An arginine is an awkward thing to bind: its charged tip needs polar partners, while its long stem offers a greasy surface. This site, on a 2'-5' RNA ligase from Branchiibius, sets several arginines among serines, acidic residues and hydrophobic patches. An 86-residue helical minibinder has to accommodate them together.

Target sequence: MQSLDAVLIAADDARVRDLWSRLQDAGLPSRGDHRSSSNRPHLTLTSAPAFSPACITYAESLADRLPMTLPVAGLRFFDTSNITHLLLTGGDWLDNKVQELRERAGDPHRDRPWTPHITLSGRLSPTQVTRARDVLIDVPGEVTLAAITHWDPQTRRVRPI

Starting binder: QRIPDSAHVEMFQFYLVAHKLLRRQRDSGDAEVARLAREVMRLFERLEDLFDTNDRRAFRRISARLERVYRRLRRAAREAERRAAQ

Predicted complex (target, then binder):
């Protein structure tokens, strides 16, 4: 699956990487455990097997509206997996634009509302959830999106659009 | 040995911020500005392809070339702006 992702301004990128490091220092599964230099804090806008040129053009029009600041609703854990993330709120305009992007992409999950989030951890046991809460304090109240990138797993390339 | 992580993060973060401007310069009516912007973008993409390699010599060589071309782009853009203001 290819993806179109929003990435953060340098200050917020550093703050999220610090949260990743705190998980690592505590011996907890962290998104920072991935060793690729392409691994960076992000929120996924859409995923699909491929993107048409028209879909990319639409995404470029969205990228032209960045930078954009989104509130962080809080620290959350996904059901079952307990994958820890920062839940964001996109607001009416951005939610609508991303839902349209997902339709244009043929995203397999396009029938569900987009839930903007930034992943912090891997899967956690119930005991690990308690420890994650103890180290993931003072999370940012907002993040600023800087750019949109295209990820292609076949070429292993990330490119700004 | 891998290229230092901090160098990758800083370089890629710079490219993310600069990319919208570089796209507009690539599409500039000034031929020199457009040519240099295309080369800057190409060089950033070559550095991206080297991020996970052991080839530190290639990375340093491409980075040095990028710095030279980027300085030339900045000069050409300032000159084009002066002509447009006259």
């Amino acid at each position: 699956m290819q993806s179109l992702d929003a990435v953060l301004i340098a200050a917020d990128d550093a703050r999220v990487r610090d949260l990743w490091s705190r998980l690592q220092d505590a011996g907890l599964p962290s998104r920072g455990d991935h060793r690729s230099s392409s691994n960076r804090p992000h929120l996924t806008l859409t995923s699909a097997p491929a993107f048409s040129p028209a879909c990319i053009t639409y995404a470029e029009s969205l990228a032209d509206r960045l930078p954009m600041t989104l509130p962080v609703a809080g620290l959350r854990f996904f059901d079952t997996s307990n994958i820890t993330h920062l839940l964001l709120t996109g607001g009416d305009w951005l939610d609508n634009k991303v839902q349209e992007l997902r339709e244009r992409a043929g995203d397999p999950h396009r029938d569900r509302p987009w839930t903007p989030h930034i992943t912090l951890s891997g899967r956690l046991s119930p005991t690990q959830v308690t420890r994650a809460r103890d180290v993931l304090i003072d999370v940012p109240g907002e993040v600023t999106l800087a750019a949109i990138t295209h990820w292609d797993p076949q070429t292993r390339r990330v490119r700004p659009i | 040995q891998r290229i230092p992580d901090s160098a990758h993060v800083e370089m890629f973060q710079f490219y993310l911020v600069a990319h919208k401007l570089l796209r507009r310069q690539r599409d500039s009516g000034d031929a020199e500005v457009a040519r240099l912007a295309r080369e800057v973008m190409r060089l950033f993409e070559r550095l991206e392809d080297l991020f996970d390699t052991n080839d530190r010599r290639a990375f340093r060589r491409i980075s040095a070339r990028l710095e030279r071309v980027y300085r030339r782009l900045r000069r050409a853009a300032r000159e084009a702006e002066r002509r447009a203001a006259q």

All structures and binding outcomes here are computed, and none has been measured. Each design mutates the incumbent, the best binder so far. Initially, the binder's first helix runs past target Ala10, Arg40 and Pro160, while its second faces target Ser37, Arg157 and Arg159.

Following Arg2→Ile/Asp49→Pro/Asp52→Asn, the binder is predicted to bind less tightly, so the starting design stays. Ile2, like the loop arginine it replaces, only grazes the target. Pro49 gives up salt bridges to target Arg157 and Arg159 and may distort the second helix, while Asn52 hydrogen-bonds to target Ser36 instead of Ser37. Their effects cannot be separated.

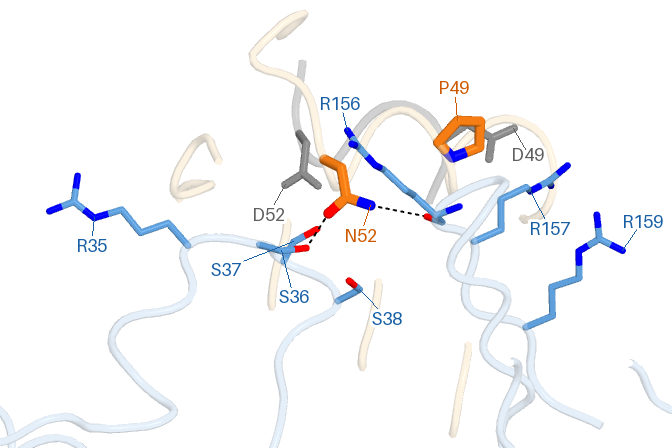
Asp52→Asn and Asp49→Pro near target Ser37, Arg157 and Arg159; close-ups show old side chains gray, new ones orange and target residues blue. In every panel, a dashed line is a polar contact in that particular model; a bond that most other predictions lack is treated as absent in the text.

Next comes Phe12→Tyr/Glu45→Asn/Phe51→Tyr, predicted to be a tighter binder and now the incumbent. Tyr12, in the first helix, keeps target Arg40 and adds Val7. In the second, Tyr51 extends from target Ser37 to Ser36, while Asn45 withdraws from Arg159. Tyrosine's hydroxyl plausibly suits these polar surroundings, but no mutation earns individual credit.

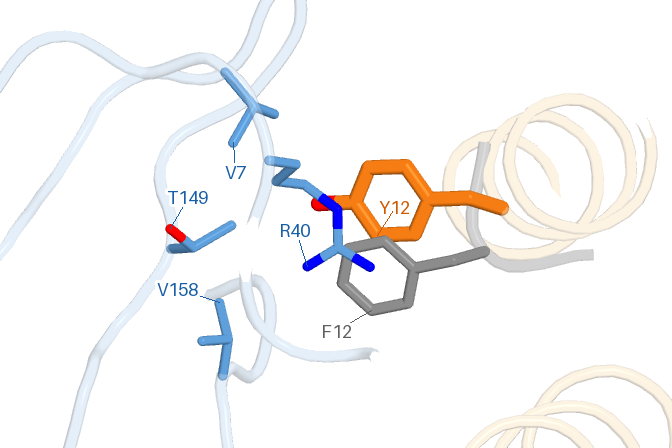
Phe12→Tyr among target Val7, Arg40, Thr149 and Val158.

The His8→Phe/Glu48→Arg variant is modelled to bind worse and is dropped. Phe8 rests against target Ser37, as histidine did. Glu48 paired with target Arg157 and Arg159; Arg48 hydrogen-bonds to the target's Val158 backbone but brings positive charge beside Arg157, a likely source of repulsion.

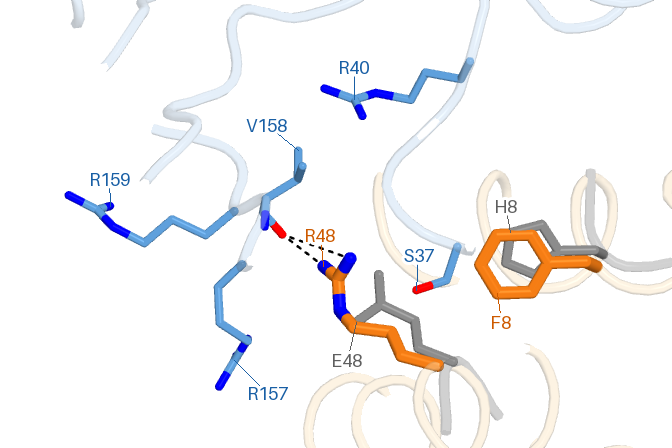
Glu48→Arg and His8→Phe near target Ser37, Arg40, Arg157 and Arg159.

His8→Phe alone seems strongly favorable to predicted binding, and joins the incumbent. This first-helix position still meets target Ser37, but phenylalanine may be cheaper to bury than histidine. Binder Tyr12 gains a hydrogen bond to target Arg40, and binder Asp52 a salt bridge to Arg157. By comparison, Arg48 appears responsible for the preceding loss.

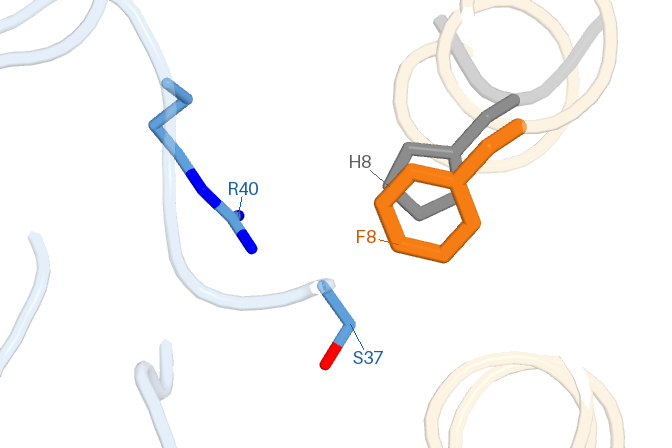
His8→Phe beside target Ser37 and Arg40.

Predicted affinity after Lys20→Gly is reduced, and lysine stays. It only brushed target Leu66 and Pro67, so losing those contacts explains little. Glycine may loosen the first helix: binder His19 and Arg23 both stop resting against target Ile161.

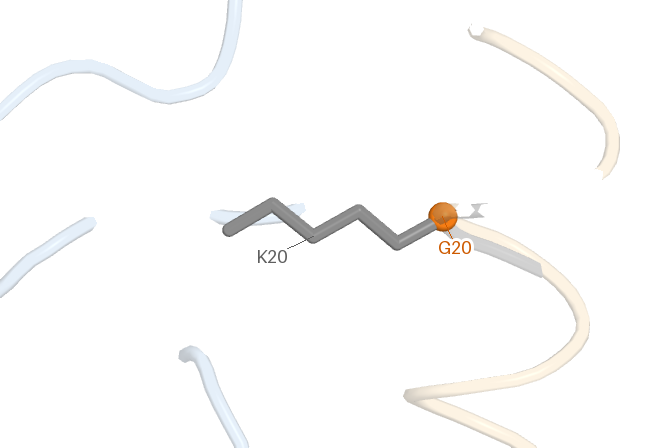
Lys20→Gly, with the old binder laid onto the new pose and no target residue near enough to draw.

Following Asp52→Glu, the binder is expected to bind far less tightly, and aspartate stays. It hydrogen-bonds to both the side chain and backbone of target Ser37 while pairing with Arg157. Glutamate keeps Ser37 and adds Ser36, but loses that salt bridge. The charge is identical, so reach probably matters.

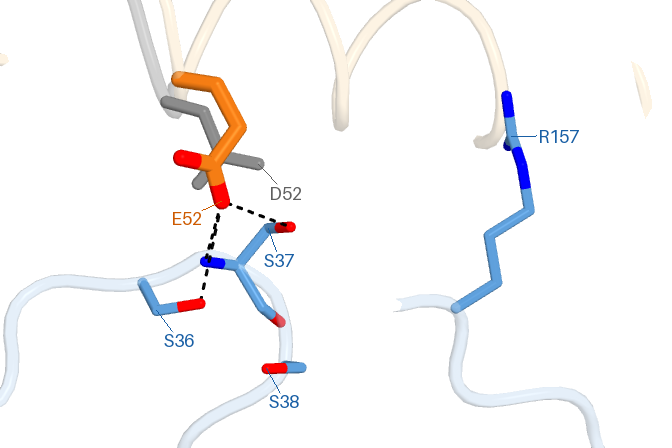
Asp52→Glu beside target Ser36, Ser37, Ser38 and Arg157.

With Tyr51→Ser, the predicted result is a much looser binder, which is set aside. Tyrosine lay across target Arg35, Ser36 and Ser37 and hydrogen-bonded to Arg35. Serine only hydrogen-bonds to Ser37. A hydroxyl apparently cannot replace the ring's broad coverage of this loop.

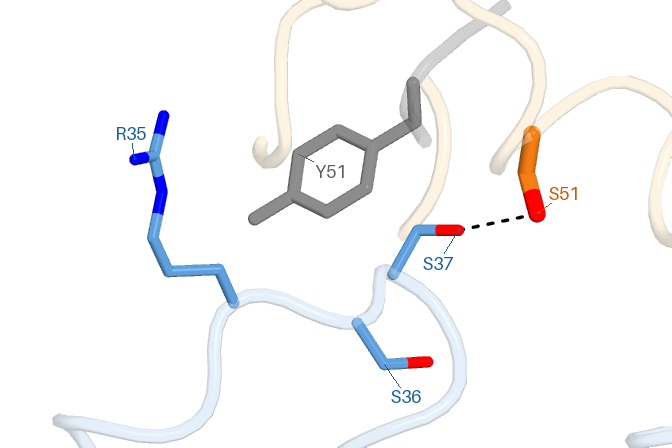
Tyr51→Ser beside target Arg35, Ser36 and Ser37.

The Val9→Asn/Arg23→Leu/Asp49→Thr variant binds worse in the model and is discarded. Asn9 adds a hydrogen bond to target Arg17. However, Leu23 surrenders salt bridges to target Glu60 and Asp64, and Thr49 exchanges its salt bridge to Arg157 for a hydrogen bond. Lost charge pairing is a plausible shared cause.

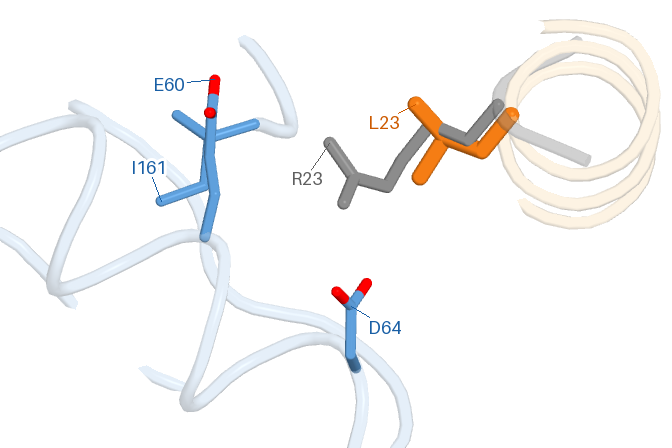
Arg23→Leu near target Glu60, Asp64 and Ile161.

Ile3→Trp seems highly unfavorable to predicted binding, so isoleucine remains. This binder loop position hydrogen-bonded through its backbone to target Arg35, whereas Trp3 makes no lasting contact. The bulky ring may shift the loop: even a backbone bond can depend on the attached side chain.

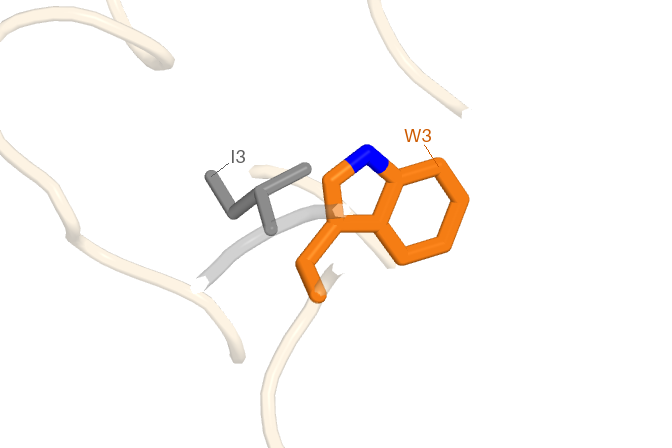
Ile3→Trp, with the old binder laid onto the new pose and no target residue close enough to show.

Predicted affinity after Leu16→Trp/Asn45→Trp/Asp52→Gln falls sharply, leaving the incumbent in place. The complex cannot be modelled reliably, so new contacts are unknown. Leu16 and Asn45 touched the target only lightly, and Asp52 held target Ser37 and Arg157. Crowding or lost charge could be responsible.

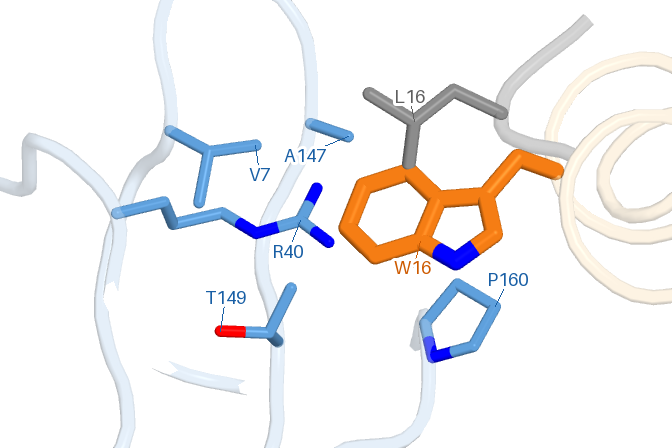
Leu16→Trp near target Val7, Ala147 and Pro160.

Following Lys20→Arg/Asn54→Ile, the binder is predicted to bind much less tightly, and neither mutation is kept. Arg20 finds the backbone of target Ala146, but Ile54, in a binder loop, cannot reproduce asparagine's hydrogen bond to target Arg35. Binder Ile3 also releases Arg35. Weaker anchoring there may matter, though neither mutation is isolated.

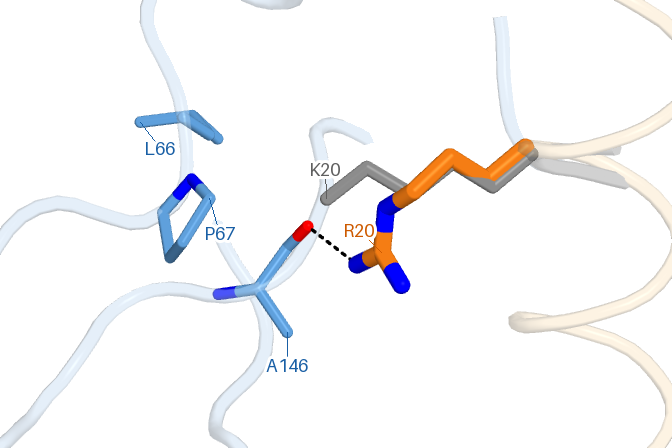
Lys20→Arg near target Leu66, Pro67 and Ala146.

Now consider Asp49→Arg/Tyr51→Ala/Asp52→Glu, predicted to be a far looser binder and also dropped. No trustworthy arrangement emerges. Chemically, it reverses a charge facing target Arg157, removes the ring covering target Arg35 to Ser37, and repeats the lengthening at position 52.

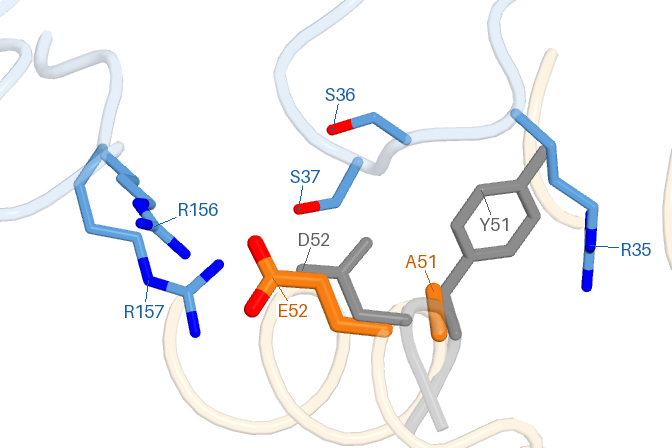
Asp52→Glu and Tyr51→Ala laid onto the earlier design's pose, near target Arg35, Ser37 and Arg157.

The Glu48→Lys variant is computed to bind far worse, so glutamate remains. Lysine keeps contact with target Ser37 but forfeits the salt bridge to Arg159, and binder Asp49 and Asp52 both lose Arg157. As with Arg48, positive charge seems to disturb the surrounding network.

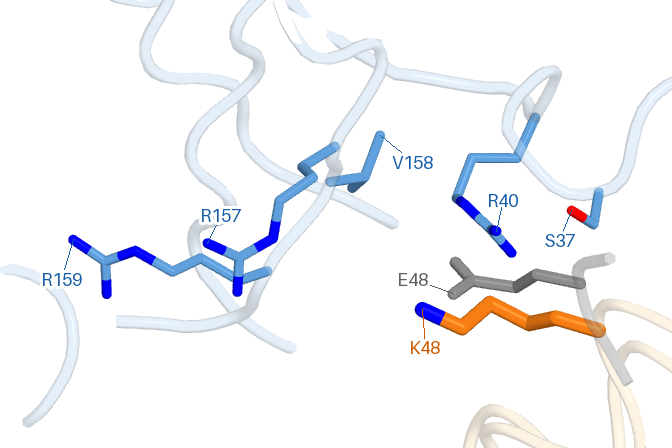
Glu48→Lys near target Ser37, Arg157 and Arg159.

Asp5→Glu/Ala58→Gly appears favorable to predicted binding, and both enter the incumbent. Position 5, early in the first helix, switches its salt bridge from target Arg35 to Arg17. Position 58, in the third helix, makes no stable contact either way. Glutamate's reach is a tempting explanation, but glycine could contribute indirectly.

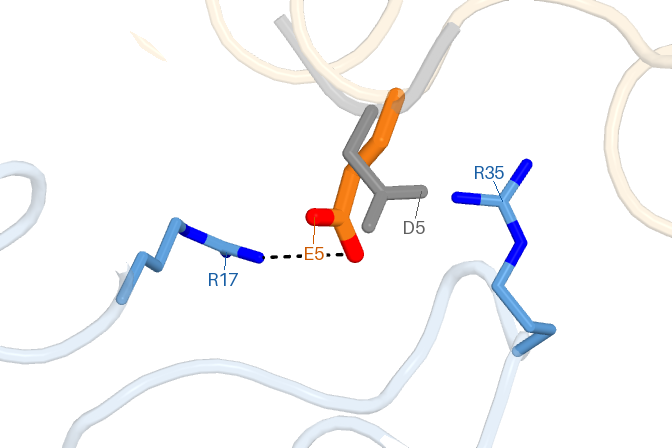
Asp5→Glu with target Arg17 and Arg35.

Predicted affinity after Asn45→Glu is essentially unchanged, so asparagine stays. The restored glutamate forms a salt bridge with target Arg159, which asparagine scarcely reached. Perhaps the cost of shedding water offsets the attraction, with binder Glu48 already serving that arginine.

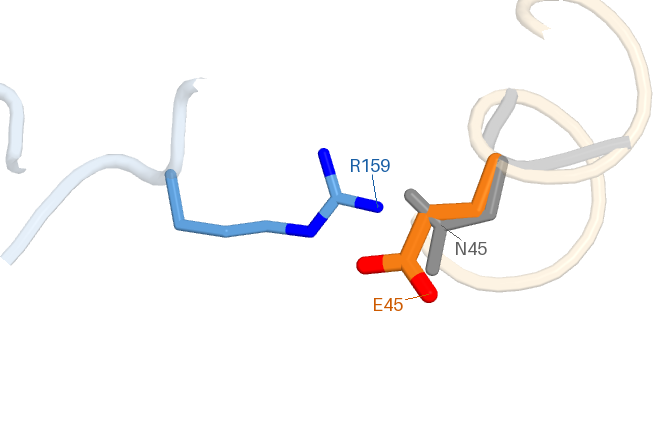
Asn45→Glu beside target Arg159.

Following Asp49→Tyr, the binder is expected to bind less tightly, and aspartate is retained. The salt bridge to target Arg157 disappears, and the ring finds no replacement contact. This fits the earlier designs lacking Asp49, suggesting that its charge matters.

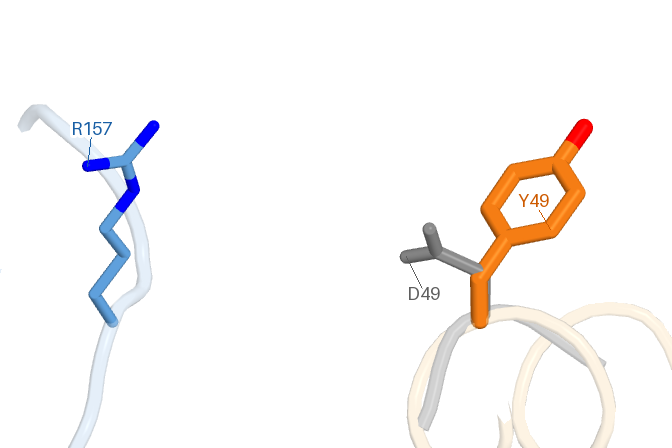
Asp49→Tyr near target Arg157.

The best design overall carries Asp5→Glu/His8→Phe/Phe12→Tyr/Glu45→Asn/Phe51→Tyr/Ala58→Gly. It is predicted to bind far better than the start, with a confidently modelled interface.

Final binder: QRIPESAFVEMYQFYLVAHKLLRRQRDSGDAEVARLAREVMRLFNRLEDLYDTNDRRGFRRISARLERVYRRLRRAAREAERRAAQ

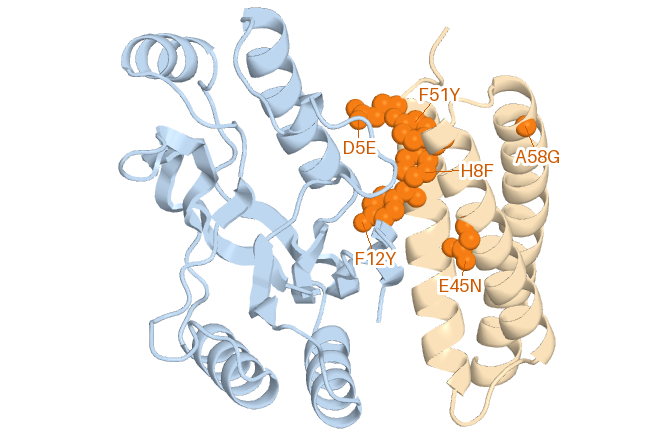
The final complex, with the target pale blue, the binder pale orange and side chains differing from the start as orange spheres.

The predictions favor an acidic second helix, with binder Glu48 facing target Arg159, Asp49 facing Arg157, and the short Asp52 linking Ser37 and Arg157. They also favor aromatic coverage of the target's Arg35 to Ser37 loop by binder Phe8 and Tyr51. With less direct evidence, they support binder Tyr12 against target Arg40, Glu5 toward Arg17, and Arg23 toward Asp64, while binder Tyr15 and His19 cover target Pro160.

They disfavor positive charge at binder position 48, removing the acid at 49, lengthening 52, shrinking 51, glycine at 20 and tryptophan at 3. An extra acid at 45 brings no predicted gain: this target seems to reward the placement of charge more than its amount.